Side-chain changes in a minibinder against an SCP domain-containing protein

The starting design is an 89-residue minibinder modelled against an SCP domain-containing protein from a cartilaginous fish (Chondrichthyes), possibly one domain of a longer chain.

Target sequence: MAVLKSLQTKLTESSTKAHNSYRKIHQAPPLTYNKEITKECQEWANYLAPAGKMEHSTTKNGENIWYKWATDLGEVFGKEAVDAWYNEIKDYNFNEPGFKSETGHFTQLVWKSTTEMGIAYAVHENVAIAVAQYSPAGNITNPSFFEENVLPPATSNTGLIAYW

Starting design: MKVKVKDIKLEGVIYYKDENGNYIFYDRDINSAILLKADEDVEVTEEEYEELKKAYEKMREEHKKYYEKKLKEFRKKIKEKKGEATLNI

The predicted pose of the binder on its target:
């Protein structure tokens, strides 16, 4: 089933807005939407969904993928995928900055020096896929890069952010 | 003995030079990178190279174990044919 163009636009807008809301919490500048990056995301999502595959593309951009299966897929909104990536914050230790598989989608999402993004969705039968890409890529493991690019929440004097 | 950065090879890693002239050691499977300065004659000692190799291999093995665990949990939910399951990749 093809996704209507207006639905794709709504998913992209809500997803971009969700990214930038989370980034603001972490003192990262808003990402600029890039339609060329989004075209790459759409091509990859369209490949993954019917293939039933869970793999990254050949991009040099940073890449987050969200794969959902459901007996009743229902309506898919852009915030769901972004929330799933952001919620990895619960496992991130800001006193020990660095890359871990458990938190790599969160750290890319809030990566301060990333400036542009694209995001696209595909649906096939019981599967929905979101593919997001980020330029310049984050998750650079050189010394100090995580400390400089993954900042703690700007207003946290408590553990309130940890419940999100 | 020394090894030039451009000659370093790590299993599963893509090597390229970015727009700013940095050598990028990027692993697509774990979506992570190491930036090295793009001086093509930059060298590391054999000891530094082995330390880099060990660190990268450890990170890749930890990622493999993590992903296999998450995929197993995901497949179990799908096999039950009820509700929903999600996976970050």
């Amino acid at each position: 089933m093809a996704v209507l163009k207006s639905l794709q636009t709504k998913l992209t807008e809500s997803s971009t807005k969700a990214h930038n809301s989370y980034r603001k919490i972490h003192q990262a500048p808003p990402l600029t939407y890039n339609k060329e990056i989004t075209k790459e995301c759409q091509e990859w999502a369209n490949y993954l969904a019917p293939a039933g595959k869970m793999e990254h593309s050949t991009t040099k951009n940073g890449e987050n993928i969200w794969y959902k299966w459901a007996t009743d897929l229902g309506e898919v909104f852009g915030k769901e995928a972004v929330d799933a990536w952001y919620n990895e914050i619960k496992d991130y230790n800001f006193n020990e900055p660095g890359f871990k598989s458990e938190t790599g989608h969160f750290t890319q999402l809030v990566w301060k020096s990333t400036t542009e993004m694209g995001i696209a969705y595909a649906v096939h039968e019981n599967v929905a896929i979101a593919v997001a890409q980020y330029s310049p890529a984050g998750n650079i493991t050189n010394p100090s890069f995580f400390e400089e690019n993954v900042l703690p929440p700007a207003t946290s004097n408590t553990g309130l952010i940890a419940y999100w | 003995m020394k090894v030039k950065v451009k000659d370093i090879k790590l299993e599963g890693v893509i090597y390229y030079k970015d727009e700013n002239g940095n050598y990028i050691f990027y692993d697509r499977d774990i979506n992570s990178a190491i930036l090295l300065k793009a001086d093509e004659d930059v060298e590391v000692t054999e000891e530094e190279y082995e330390e880099l190799k060990k660190a990268y291999e450890k990170m890749r093995e930890e990622h493999k174990k993590y992903y296999e665990k998450k995929l197993k949990e995901f497949r179990k939910k799908i096999k039950e044919k009820k509700g929903e399951a999600t996976l970050n990749i």

The binder's C-terminal strand, residues 84 to 89, pairs backbone to backbone with the target strand bearing I65, Y67 and W69. The binder's helix rests Y66 on target S101 and E102, L71 and F74 on target M54, and I78 on target W69. Another binder strand, residues 31 to 35, follows the target loop from N139 to N142.

All structures and outcomes here are computed, with each mutant judged from a predicted complex rather than by experiment. Mutations are always in the binder, and each mutant is compared with the parent, the best design up to that point.

R28→P/N31→Q is predicted to be tolerated. In a binder loop, proline gives up the arginine's packing on target T58 and only grazes that region. The longer glutamine keeps the asparagine's hydrogen bonds to the backbone of target E63 and through its own backbone to target N139, while its packing shifts from target G62 to H56. With no net gain, the parent stays.

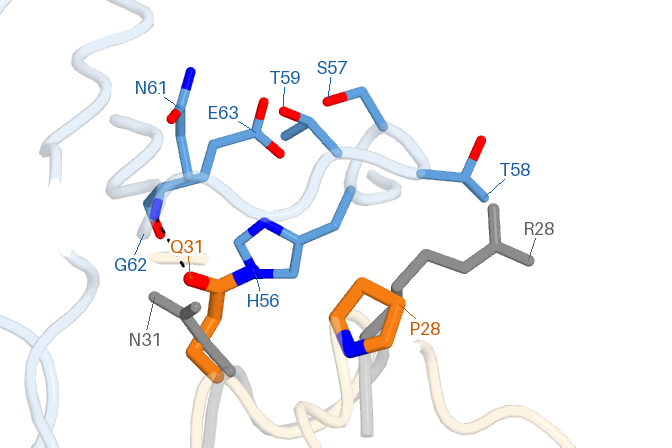
R28→P and N31→Q near target H56 to T59 and N61 to E63, with old side chains in gray, new ones in orange and target residues in blue. Throughout, dashed lines are the polar contacts of just the one model drawn; only those that persist from model to model count as bonds in the text.

N31→Q/S32→A is also expected to be neutral, and is not kept. Glutamine makes the same contacts as before. Alanine still lies against target F99 but lacks the hydroxyl that bonded to the backbone of target N139, which suggests that this bond is dispensable.

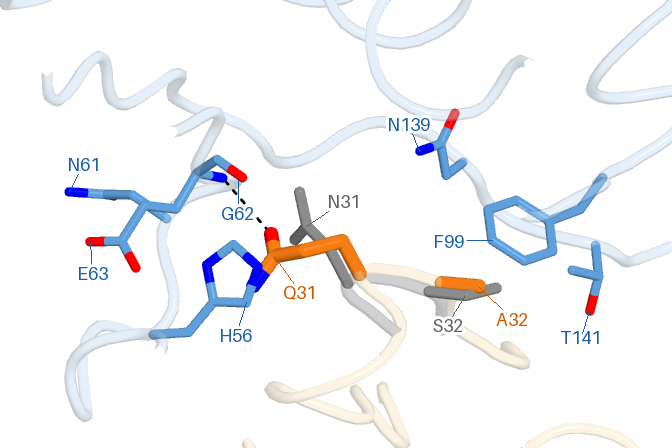
N31→Q and S32→A with target H56, E63, F99 and N139.

E84→R/I89→T is predicted to be damaging. Arginine trades a salt bridge with target K68 for one with target E80, and now has K68 as a like-charged neighbor. Threonine preserves the backbone bonds at the binder's C-terminus but loses the isoleucine's packing on target M54 and I65. A small polar residue plausibly suits those hydrophobic partners poorly, though the charge reversal may contribute. Both mutations are dropped.

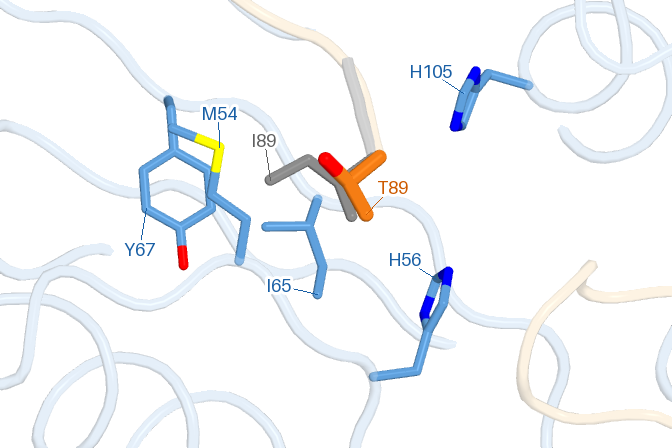
I89→T with target M54, H56, I65, Y67 and H105.

Y26→K/I78→V is predicted to stabilize the complex. The strand tyrosine only brushed the target, whereas the flexible lysine packs on target K60 and A137 and donates a hydrogen bond to the backbone of N61. In the helix, valine retains the contact with target W69, which binder F74 now also reaches. The lysine's contacts offer the more obvious explanation, but the two effects are not separated. This mutant becomes the parent.

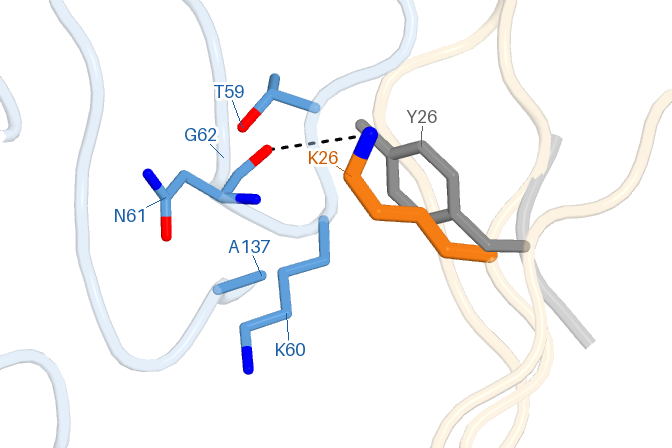
Y26→K with target T59 to G62 and A137.

F74→A/L87→K is expected to hurt severely, and is discarded. Binder F74 lay against target M54, Y67 and W69, and binder L87 paired with the backbone of target Y67. The mutant has no reliably placed complex, so its contacts cannot be read. Removing a large ring and introducing a charge beside this hydrophobic patch could each be responsible.

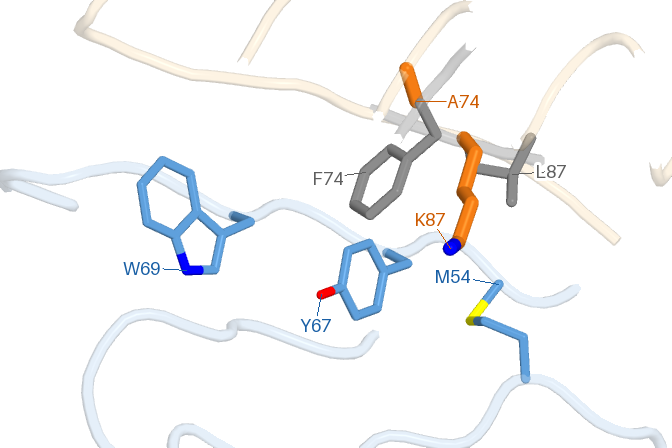
F74→A and L87→K with target M54, Y67 and W69.

N31→G/E84→W is predicted to make little difference. Glycine loses the bonds to target E63 and N139, and tryptophan keeps the packing on target A70 without the salt bridge to K68. Relief of the repulsion from target E80 may compensate, or these polar contacts may simply be worth little. The parent is unchanged.

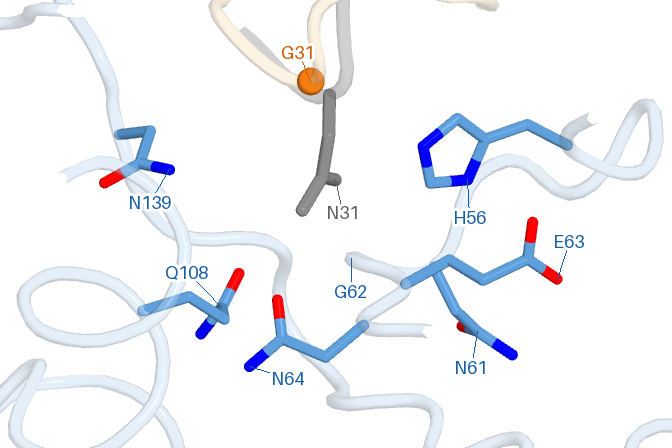
N31→G with target H56, N61 to N64 and N139.

The prediction for R28→T/S32→A is likewise neutral. Threonine packs on target T58 as arginine did, and alanine again touches target F99 without bonding to N139. Neither the long charged side chain nor the serine hydroxyl appears necessary, but the replacements offer no reason to keep them.

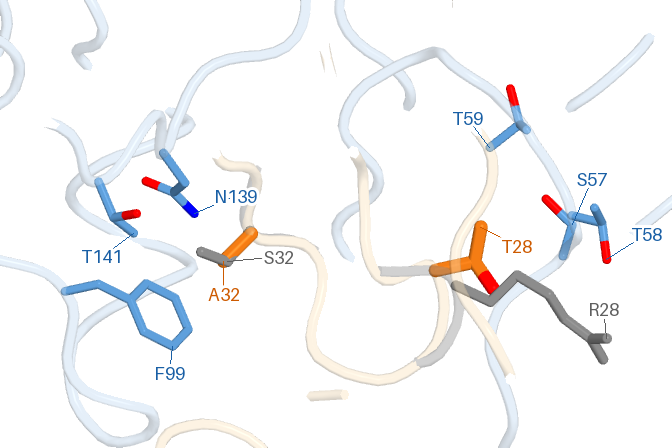
R28→T and S32→A with target S57 to T59, F99 and N139.

Y66→K/L71→F is predicted to destabilize the complex. Lysine forms a salt bridge with target E102 but gives up the tyrosine's packing on S101, while phenylalanine contacts target M54 as leucine did. An exposed ion pair competes with water and may not repay the loss of an aromatic face. The bulkier residue at 71 could also fit less well, and the pair is set aside.

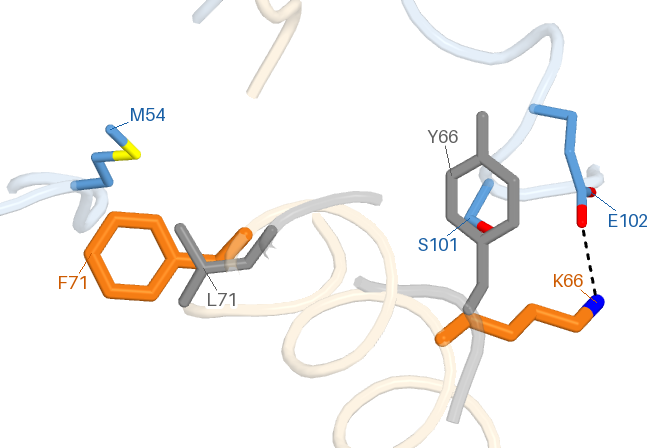
Y66→K and L71→F with target M54, S101 and E102.

Y66→D/G83→M is predicted to be highly damaging. Aspartate hydrogen bonds to target S101 but puts a negative charge beside E102, a likely penalty on top of losing the ring. Methionine keeps the glycine's backbone bonds to target T71, although a side chain may strain the loop leading into the binder's terminal strand. Neither is carried forward.

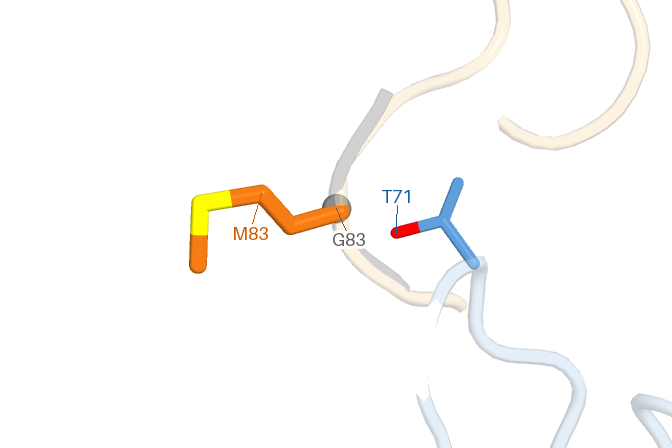
G83→M beside target T71.

K26→Q/A33→L is expected to hurt. Glutamine bonds to the backbone of target K60 instead of N61 and no longer reaches A137. Leucine keeps its strand's bonds to target N139 and T141 and adds packing on I140, but binder N31 loses its bond to N139. Shorter reach at 26 or crowding at 33 could explain the result, and the parent stands.

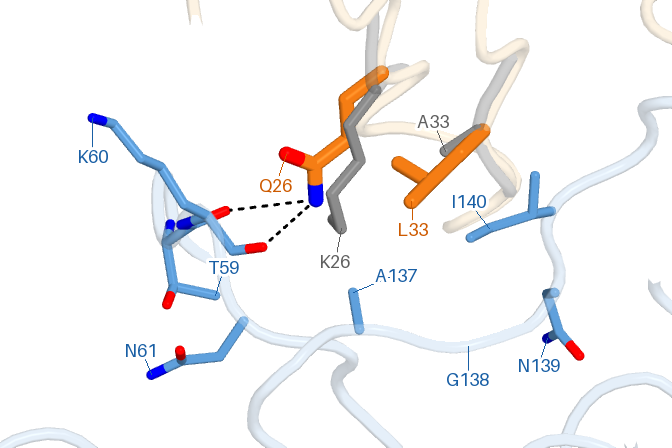
K26→Q and A33→L with target T59 to N61 and A137 to I140.

N31→Q/L35→E is predicted to be advantageous. Glutamine again packs on target H56 while preserving the bonds to E63 and N139. In the parent, L35 makes only a backbone bond to target N142; glutamate keeps this and packs on F145. Binder K26 also gains a bond to the backbone of target T59, and binder R28 gains packing on target S57. Because N31→Q appeared in neutral mutants earlier, the glutamate or the combination may be responsible, though the contacts show no clear role for its charge. Both mutations enter the new parent.

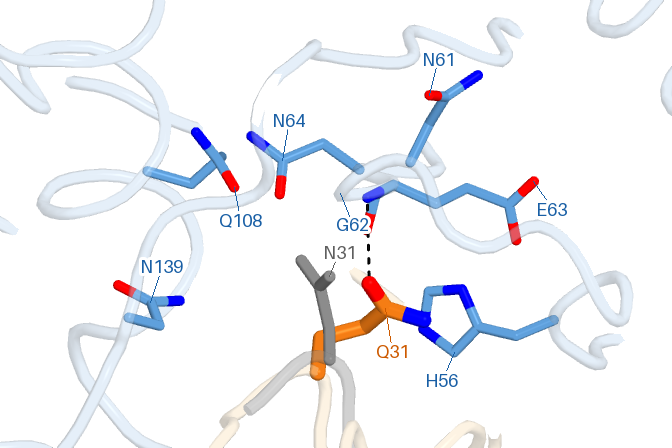
N31→Q with target H56, N61 to N64 and N139.

For K26→Y/Y67→F, the predicted effect is destabilizing. The restored tyrosine at 26 reaches target N61 and A137 but loses the lysine's bond to T59 and packing on K60. In the binder's helix, phenylalanine lacks the hydroxyl with which Y67 bonds to the backbone of target M54 in this parent. The result fits a preference for lysine at 26, although the missing hydroxyl may matter too. Both parent residues are retained.

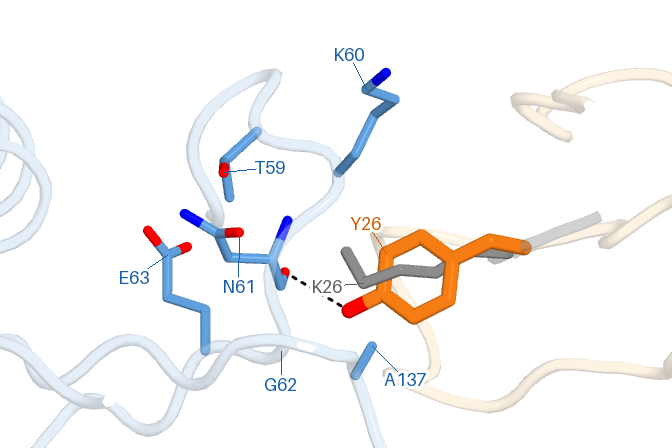
K26→Y with target T59 to E63 and A137.

E61→K/I89→V is predicted to be tolerated, with no gain to carry forward. Helix position 61 makes no consistent target contact with either charge. Valine loses packing on target H56 but holds M54, I65 and the backbone bonds. The similarly sized threonine lost that hydrophobic packing, which suggests that a nonpolar side chain matters more here than full length.

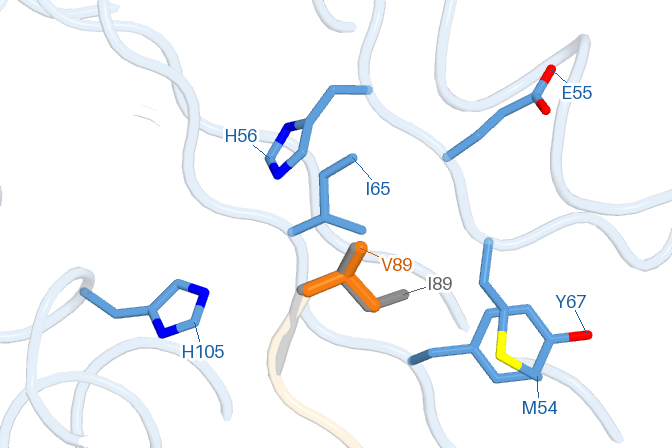
I89→V with target M54 to H56, I65, Y67 and H105.

R28→N/G83→Q is expected to be damaging and is dropped. Asparagine exchanges packing along target H56, S57 and T58 for a bond to the backbone of S57. Glutamine keeps the backbone bonds to target T71. Since position 28 has accepted proline and threonine, and both mutants lacking G83 fare worse, the glycine is the likelier loss, though the contacts do not show why.

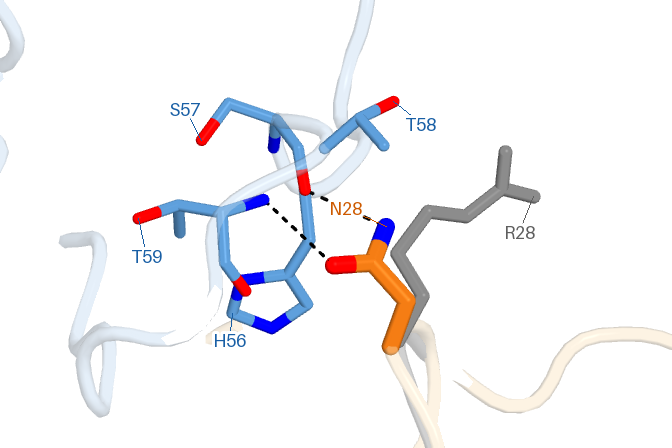
R28→N with target H56 to T59.

L87→A/I89→F is predicted to destabilize the complex. Alanine maintains the backbone pairing with target Y67, and phenylalanine keeps the isoleucine's contacts while adding target E55. The contacts thus leave the decline unexplained. Alanine may leave a gap and favors strands less than leucine, or the ring may be too bulky. The parent remains in place.

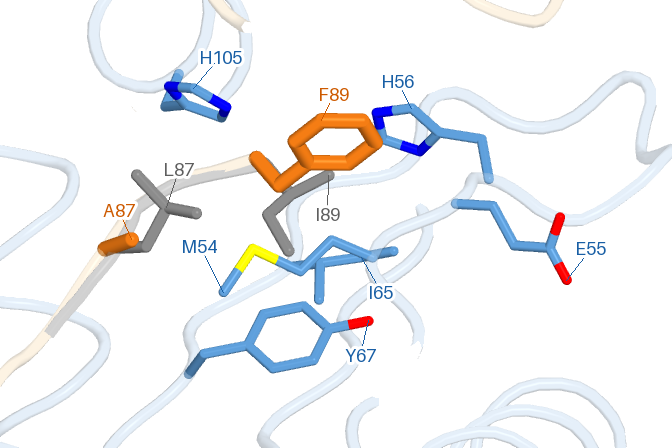
L87→A and I89→F with target M54 to H56, I65, Y67 and H105.

R28→P/S32→A is predicted to have little effect and is not adopted. Proline makes only glancing contact with target H56 to T58, and alanine matches the serine's packing on target F99. Even the arginine's broader contact in this parent seems to contribute little.

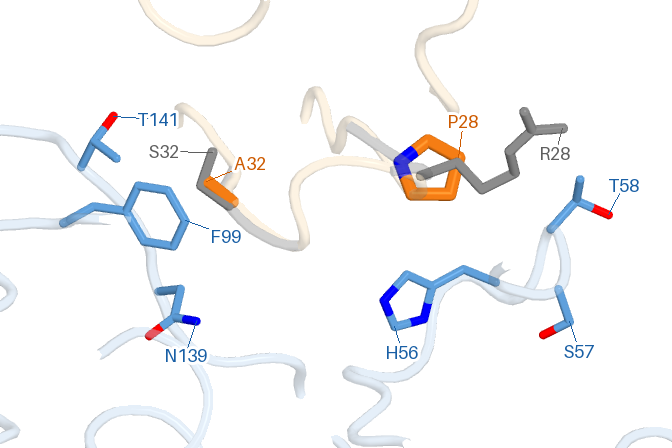
R28→P and S32→A with target H56 to T58, F99 and N139.

Y16→F/L87→F is expected to be tolerated. The ring at 16 still packs on target K60 but loses its hydrogen bond to that residue's backbone. Phenylalanine at 87 preserves the strand pairing and adds contact with target M54, so a large hydrophobic residue appears to fit there. With no overall advantage, the parent is kept.

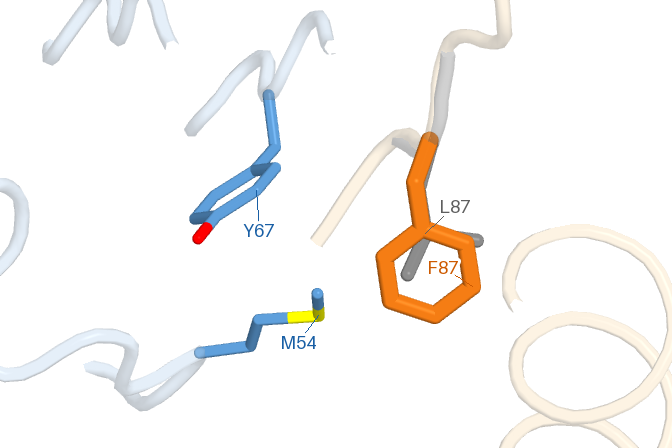
L87→F with target M54 and Y67.

The best design overall carries Y26→K/N31→Q/L35→E/I78→V. It has a confidently modelled interface and is predicted to form a more stable complex than the starting design.

Final design: MKVKVKDIKLEGVIYYKDENGNYIFKDRDIQSAIELKADEDVEVTEEEYEELKKAYEKMREEHKKYYEKKLKEFRKKVKEKKGEATLNI

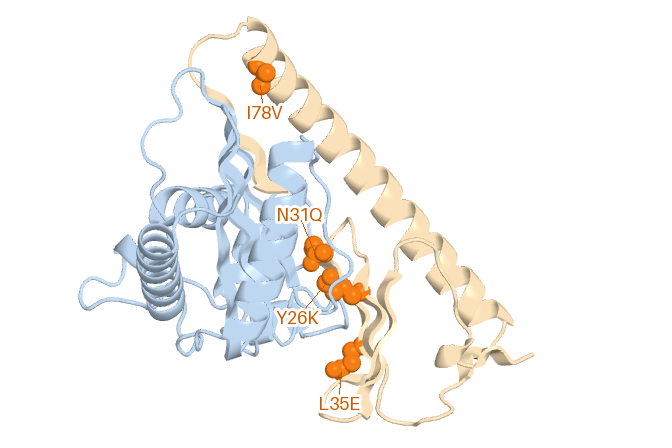
The final complex, with the target in pale blue, the binder in pale orange and the side chains that differ from the start as orange spheres.

The predictions favor a binder that pairs its terminal strand with target I65 to W69 and covers target M54, I65, Y67 and W69 with hydrophobic side chains. In this scaffold that means phenylalanine at 74, leucine or phenylalanine at 87, and isoleucine or valine at 89, supported by L71 and V78. They also favor tyrosine at 66 against target S101 and E102, glycine at 83 beside target T71, and lysine at 26 reaching the backbone of target T59 and N61. Along target N139 to F145, the favored combination is Q31, a small residue at 33 and E35. Binder positions 16, 28, 31, 32, 61 and 84 each accept some substitution.

Because the mutations come in pairs, individual assignments remain inferences. The changes the predictions discourage are shrinking or adding polarity to the hydrophobic cluster, putting a charge at 66, especially an acid beside target E102, and giving position 83 a side chain. An added salt bridge or packing contact does not by itself raise predicted affinity.